# Side-chain swaps in a minibinder for RecT

The target is RecT from Bacillota, a recombinase that helps complementary DNA strands anneal. The sequence used here may cover just one of its domains.

Target sequence: MADIFSEPPVDDISETALESVNATGVALVGSNFQRLTQIAEYLSKSTIIPVAYQNKSANCLVAVEYAQRIGCTAMMVMQNMDVIAGKPSWSAKFLTAVANECGRFSPIRYEWYGEEGQDDWGCRAYMTEKATGEVLKGTKVTISMAKAEGWYNKSGSKWKTMPEQMLQYRSAAFLVRTYAPELTMGLLTTEEQKDIINVTPGGPVPAGDNAAERAWQEVQNDGHI

The binding site spans several helices, along with nearby strands and loops, and mixes hydrophobic and charged side chains. Facing it is a 63-residue minibinder whose contacts come from two helices and the loop between them.

Starting binder sequence: MTPEELKQLKQRYKIDFRIQDLITLKLGNPDLDPEKRKRFREYYEEMVETLDRLQDEIQKAEQ

A model of the two together, with the target as the first chain:
Amino acid sequence: MADIFSEPPVDDISETALESVNATGVALVGSNFQRLTQIAEYLSKSTIIPVAYQNKSANCLVAVEYAQRIGCTAMMVMQNMDVIAGKPSWSAKFLTAVANECGRFSPIRYEWYGEEGQDDWGCRAYMTEKATGEVLKGTKVTISMAKAEGWYNKSGSKWKTMPEQMLQYRSAAFLVRTYAPELTMGLLTTEEQKDIINVTPGGPVPAGDNAAERAWQEVQNDGHI
Amino acid sequence: MTPEELKQLKQRYKIDFRIQDLITLKLGNPDLDPEKRKRFREYYEEMVETLDRLQDEIQKAEQ
Repeated sequence: MADIFSEPPVDDISETALESVNATGVALVGSNFQRLTQIAEYLSKSTIIPVAYQNKSANCLVAVEYAQRIGCTAMMVMQNMDVIAGKPSWSAKFLTAVANECGRFSPIRYEWYGEEGQDDWGCRAYMTEKATGEVLKGTKVTISMAKAEGWYNKSGSKWKTMPEQMLQYRSAAFLVRTYAPELTMGLLTTEEQKDIINVTPGGPVPAGDNAAERAWQEVQNDGHI
Repeated sequence: MTPEELKQLKQRYKIDFRIQDLITLKLGNPDLDPEKRKRFREYYEEMVETLDRLQDEIQKAEQ
């Protein structure tokens, strides 16, 4: 019983190591990694954790690492991180809640446009950065855009049954991913992951706003996405 | 405006929206180089304005 909860041979999960994870998001080094691996192995044998983690110590290690990084419990991560087609994703609801509670921002608020039930219906998420007073604006998302992107008509889509919620989730995801990368860790939301359609990306970038042309060139040169 | 011009405007909006989406994926990486983060954040914020202008133009044309 005490072998994983006794004093570790090199380091404990020290107060300094936990503070470093919460401040920088770096956790998996040396004896700390071995300790987290042992904890993950032990947790994986629990029968009260979600099935995606049972007997999957590697998945449990990911959950423990993320929990330390964002300052919550491993159980909270396991209950709110979905695995879709082998890819971890945050529920949009959880990501929004973490952003609202992190202390950097005002609560996320929504600005609405157009008419409910029509294609121009949409919203933009925004929040204020407390340290600067700066209003941070998300991309405006509309039903017409969800249709144009193929999200709306995808089989099993919640866009038809819960369009208001999907507008909020999608707009909030853009906002939080842009301004709070420490919370998203580069992952999509569950809702974004479910919207993915297996199509060929892109088409030619039209002549227009210099920002779009500059952005596209730099994204292509980076080799990712 | 002609139906073909409206179709081209909608295609421009769709492409720019996808570019902005890709920028948010870059910005979502907490380890992104700080100078790249500054540039991509500037691109994102300029494109919010661009997308708003394009959408207003499309709405006017559909009236």

Every structure and binding effect described here is computed, not measured. Each candidate carries one swap and is compared with the incumbent, the best design so far.

## Y44N

Q: Binder Tyr44, in helix 2, lies against target Thr178 and Tyr179 and hydrogen-bonds to the backbone of Lys137 and Thr139. What does Y44N do?

A: The candidate is predicted to bind much more weakly. Asn44 touches target Thr178 and bonds to its backbone, but the other contacts disappear. Asparagine is probably too short to span the gap between the two stretches of target that tyrosine connects.

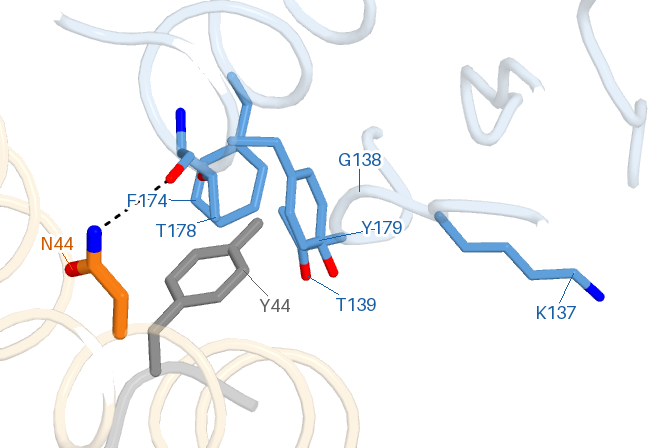
Y44N near target Lys137, Thr139, Thr178 and Tyr179, with the old side chain in gray, the new one in orange and target residues in blue. Throughout, dashed lines are the polar contacts of just the one model drawn; the text follows the consensus of the predictions, so the two can differ.

## P30F

Q: In the binder's loop, Pro30 rests on target Pro181 and Met185. How does the aromatic swap P30F fare?

A: The predicted effect is negative. Phe30 leaves both partners and only grazes target Glu182. The large ring seems not to fit where the compact proline sits, so its extra hydrophobic surface goes unused.

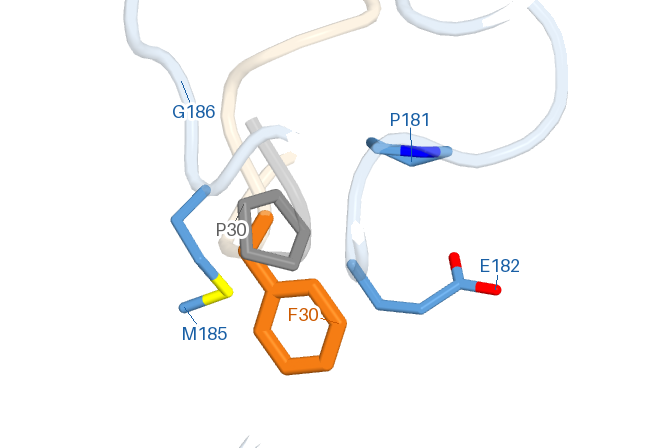
P30F beside target Pro181, Glu182 and Met185.

## V48Y

Q: Binder Val48, in helix 2, makes only faint contact with target Arg124, Lys137 and Gly138. What follows from V48Y?

A: Weaker binding is predicted. Tyr48 does settle against target Arg124 and Lys137, but binder Tyr44 loses its hydrogen bond to the Lys137 backbone. The added bulk may gain its contacts at a neighbor's expense.

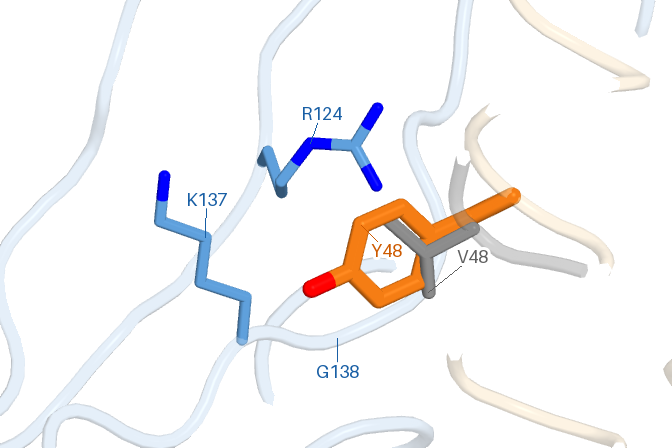
V48Y with target Arg124, Lys137 and Gly138.

## F17N

Q: Phe17, in the binder's helix 1, nestles among target Thr139, Met145, Trp151 and Phe174. What happens with F17N?

A: This candidate is predicted to bind more weakly. Asn17 retains only target Met145, and nearby binder residues Tyr13, Lys14 and Gln20 also lose contacts. A small polar amide is likely a poor filler for this largely hydrophobic pocket.

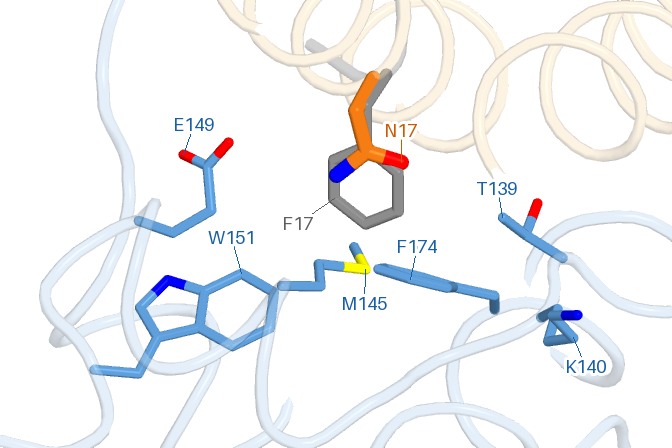
F17N among target Thr139, Met145, Trp151 and Phe174.

## R37K

Q: Binder Arg37, in helix 2, leans on target Pro181. R37K keeps the positive charge, so what is its effect?

A: The predicted effect is strongly negative. Lys37 hardly reaches target Pro181, and binder Pro30 loses its contact with that residue too. Arginine's flat guanidinium group may provide a surface that lysine lacks, though these contacts do not fully explain so large a drop.

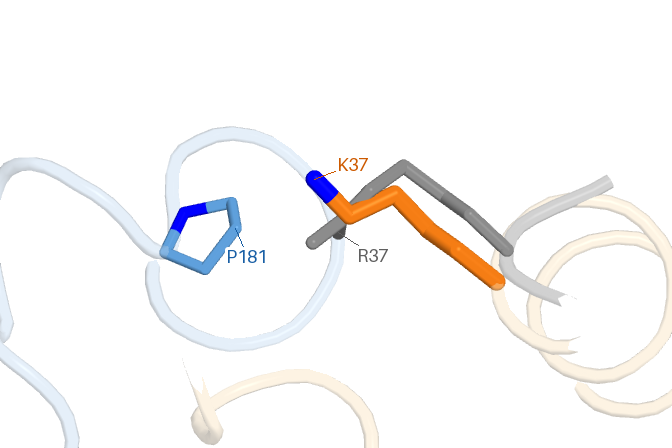
R37K next to target Pro181.

## P30D

Q: P30D puts an acid in place of binder Pro30, the loop residue touching target Pro181 and Met185. How does it compare?

A: Predicted binding is essentially unchanged, and the incumbent stays. Asp30 gives up target Met185 but remains against Pro181. Taken with P30F, this suggests that small size and contact with Pro181 matter more here than the proline ring itself.

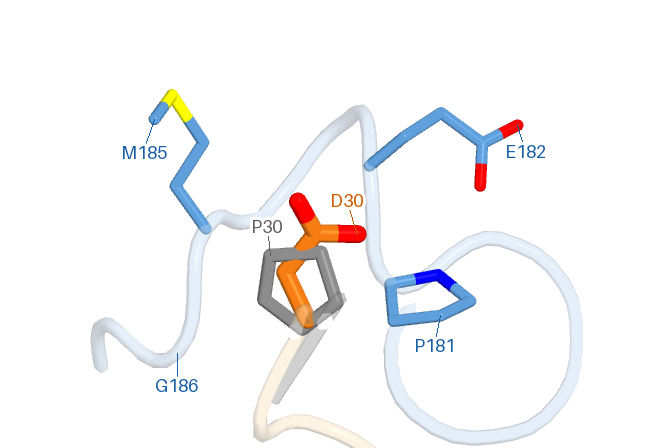
P30D alongside target Pro181, Glu182 and Met185.

## E45D

Q: Binder Glu45, in helix 2, hydrogen-bonds to target Tyr179 while sitting near the like charge of Glu134. What comes of shortening it with E45D?

A: The candidate is expected to bind more weakly. Asp45 keeps the hydrogen bond and is no longer close to target Glu134, so the contacts do not account for the loss. One possibility is that aspartate, a poorer helix former, makes helix 2 less stable.

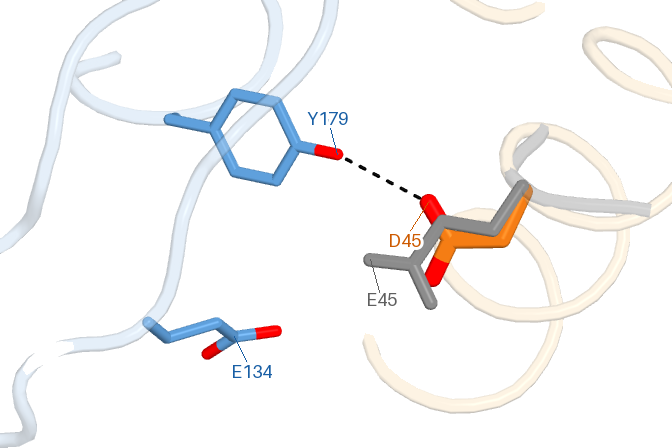
E45D with target Glu134 and Tyr179.

## F17L

Q: F17L offers an aliphatic replacement for binder Phe17, which touches target Thr139, Met145, Trp151 and Phe174. How does the pocket respond?

A: The predicted effect is negative. Leu17 contacts target Met145 and Glu149 but misses Thr139 and the aromatic Trp151 and Phe174. Hydrophobicity alone appears insufficient without the reach and flat face of the ring.

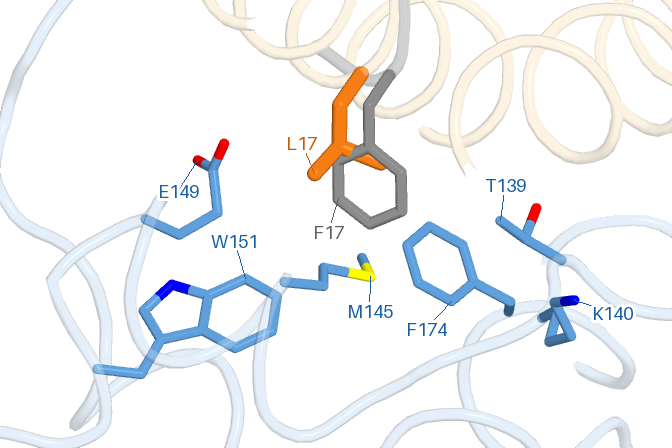
F17L near target Met145, Glu149, Trp151 and Phe174.

## T24P

Q: Binder Thr24, in helix 1, touches target Phe174 and hydrogen-bonds to Arg177. What is the result of T24P?

A: Far weaker binding is predicted, and the binder cannot be placed reliably on the target. Proline has neither a hydroxyl for the bond to target Arg177 nor a backbone NH to support the helix. Either loss could be responsible.

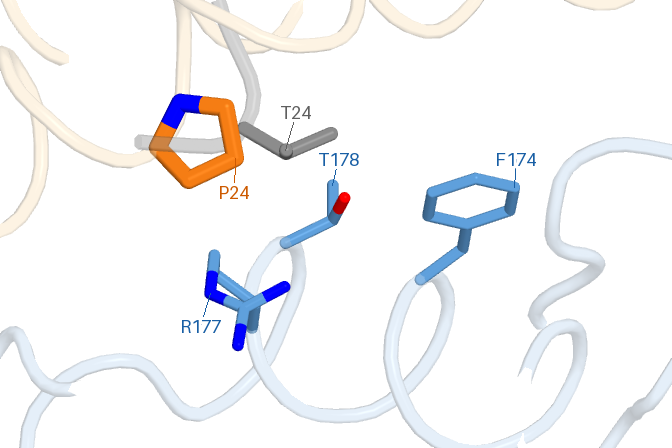
T24P by target Phe174, Arg177 and Thr178.

## L27D

Q: Near the end of helix 1, binder Leu27 sits against target Thr178. How does L27D do?

A: The predicted effect is large and negative, leaving the binding arrangement uncertain. A likely reason is that a nonpolar contact gives way to a charge that is costly to shield from water. Target Asp222, nearby, could add repulsion.

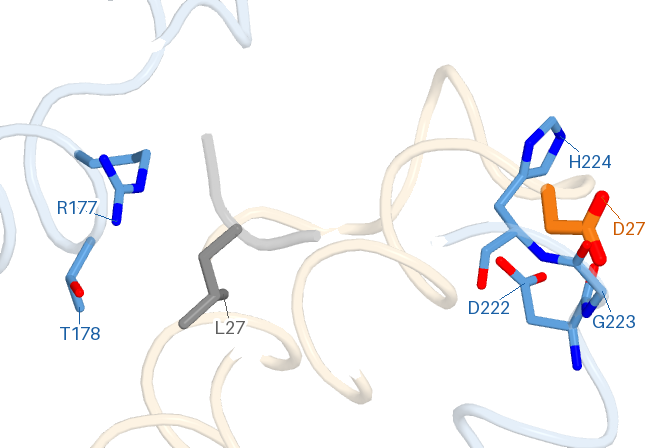
L27D laid onto the earlier design's pose, with target Arg177, Thr178 and Asp222.

## Y44L

Q: Binder Tyr44 links the backbone of target Lys137 and Thr139 with the side chains of Thr178 and Tyr179. What does Y44L make of that position?

A: This candidate is predicted to bind much more weakly, and no dependable model of the complex emerges. Leucine has no side-chain group for hydrogen bonding, while asparagine has one but is short. The position seems to need tyrosine's combination of a long ring and a polar tip.

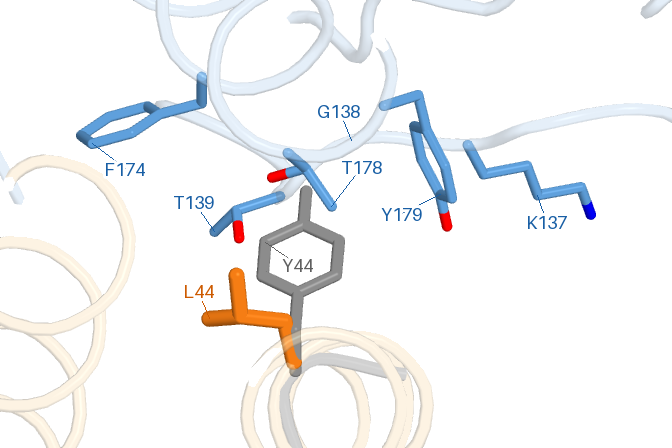
Y44L amid target Lys137, Thr139, Thr178 and Tyr179.

## E45W

Q: E45W removes the charge of binder Glu45, which lies near target Glu134 and bonds to Tyr179. What is the outcome?

A: Predicted binding falls sharply, and the binder's position becomes unclear. The bulky indole may crowd the interface, and it cannot accept a hydrogen bond as a carboxylate does. Neither swap at this position benefits from moving or removing the like charge.

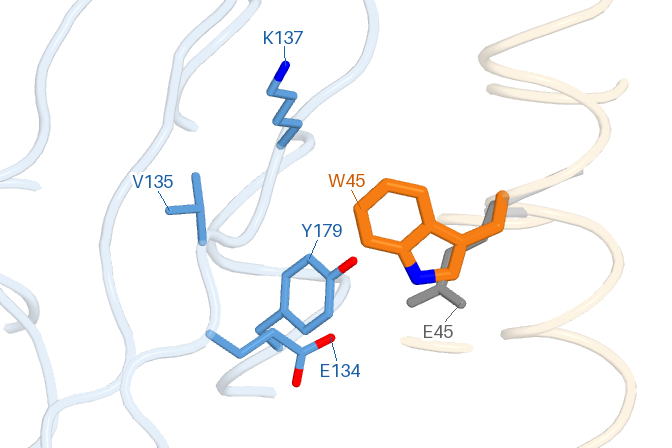
E45W near target Glu134, Lys137 and Tyr179.

## F17S

Q: What if F17S puts a very small side chain where binder Phe17 meets target Thr139, Met145, Trp151 and Phe174?

A: The candidate is predicted to bind more weakly. Ser17 just brushes target Met145 and Glu149. New contacts elsewhere, including a salt bridge from binder Arg12 to target Glu213, apparently do not compensate. Every replacement for Phe17 loses the pocket's aromatic residues, which points to their importance.

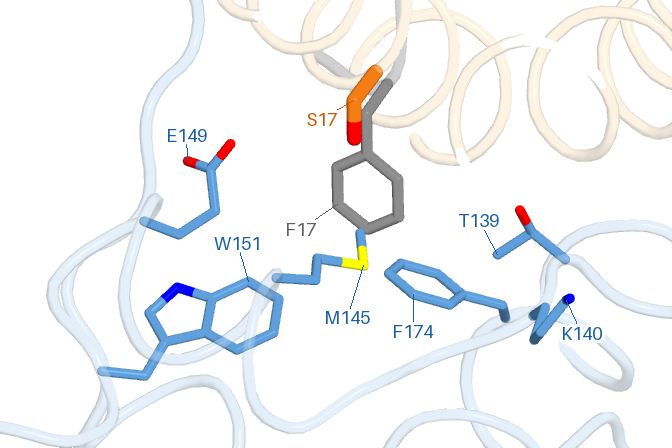
F17S with target Met145, Glu149, Trp151 and Phe174.

## N29Y

Q: Asn29, in the binder's loop, lightly touches target Pro181 and Gly186. What does N29Y bring?

A: The predicted effect is about neutral, so the swap is not kept. Tyr29 lies against target Gly186 without forming a hydrogen bond. This position may be peripheral enough to accommodate a ring yet gain little from it.

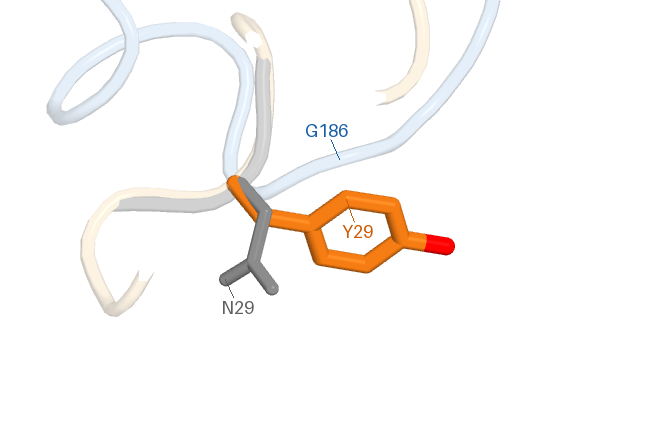
N29Y beside target Gly186.

## L27Y

Q: L27Y enlarges binder Leu27, the partner of target Thr178. How is binding affected?

A: It is predicted to weaken, with a milder penalty than for L27D. Tyr27 loses target Thr178 and merely skims Glu218, Val219 and Asp222, while binder Tyr44 loses its bond to the Lys137 backbone. Both swaps are consistent with a space suited to a medium-sized nonpolar side chain.

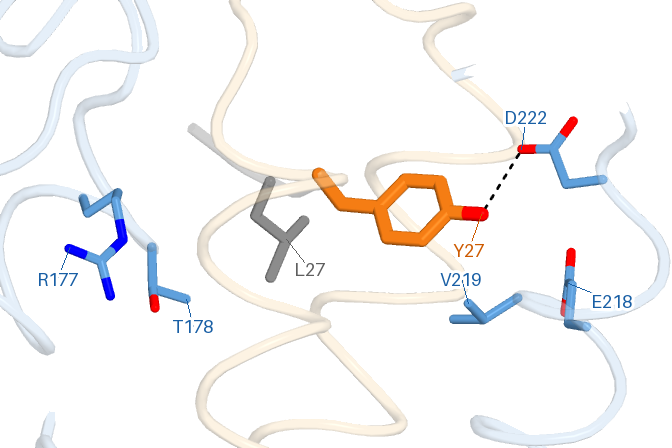
L27Y with target Thr178, Glu218, Val219 and Asp222.

## K14R

Q: Binder Lys14, in helix 1, hydrogen-bonds to the backbone of target Ala148. What does the charge-preserving K14R do?

A: The candidate is predicted to bind more tightly and becomes the incumbent. Arg14 keeps the hydrogen bond and also rests against target Ala148. Its longer, flatter end probably adds contact surface without disturbing the existing interaction.

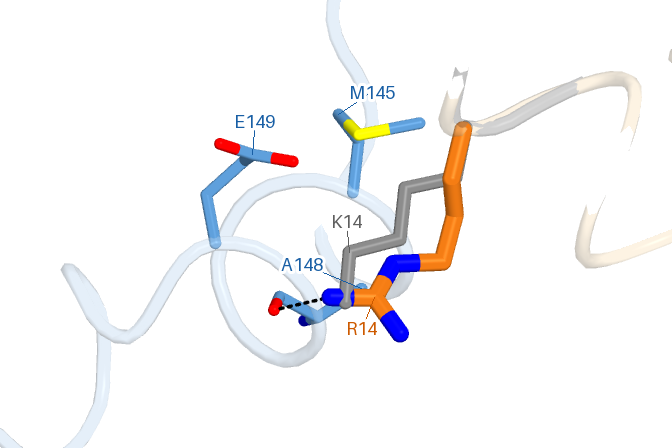
K14R near target Met145, Ala148 and Glu149.

## Q55L

Q: In the incumbent, which now carries K14R, Gln55 of binder helix 2 makes only glancing contact with target Lys140 and Thr142. What does Q55L change?

A: The predicted effect is positive, and this swap is carried forward as well. Leu55 fits against target Lys140, plausibly along the hydrocarbon stretch of its side chain. Leucine also favors helices, which may contribute.

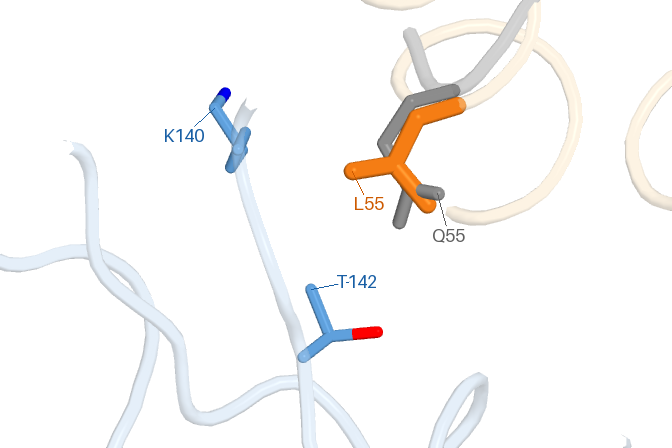
Q55L next to target Lys140 and Thr142.

## The resulting design

The best design overall combines K14R and Q55L. It is predicted to bind much more tightly than the starting binder, and its modelled interface is confident. In this complex, binder Arg14 also forms a salt bridge with target Glu149.

Final binder sequence: MTPEELKQLKQRYRIDFRIQDLITLKLGNPDLDPEKRKRFREYYEEMVETLDRLLDEIQKAEQ

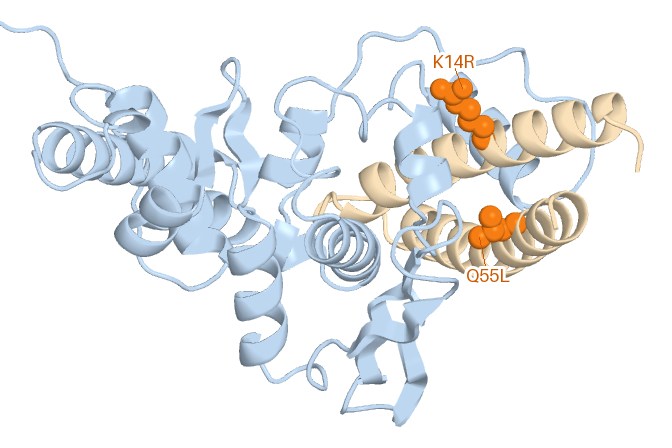
The whole final complex, with the target in pale blue, the binder in pale orange and the side chains changed by K14R and Q55L as orange spheres.

## What this target wants from a binder

The predictions favor aromatic anchors on both binder helices. Phe17 fills the pocket lined by target Met145, Trp151 and Phe174, while Tyr44 reaches from target Thr178 and Tyr179 to the backbone of Lys137 and Thr139.

Around these anchors, they favor retaining binder Thr24 at target Arg177, Leu27 at Thr178, Arg37 at Pro181 and Glu45 at Tyr179. The modelled gains come toward the ends of the interface, from arginine at binder position 14 and leucine at 55. The binder's loop looks more tolerant, accepting tyrosine at 29 or aspartate at 30 with no clear benefit.

The predictions argue against shrinking either anchor, placing proline at binder position 24 or an acid at 27, and introducing large aromatic rings at 27, 30, 45 or 48. Even swaps that preserve charge call for care, since lysine at 37 and aspartate at 45 both weaken predicted binding.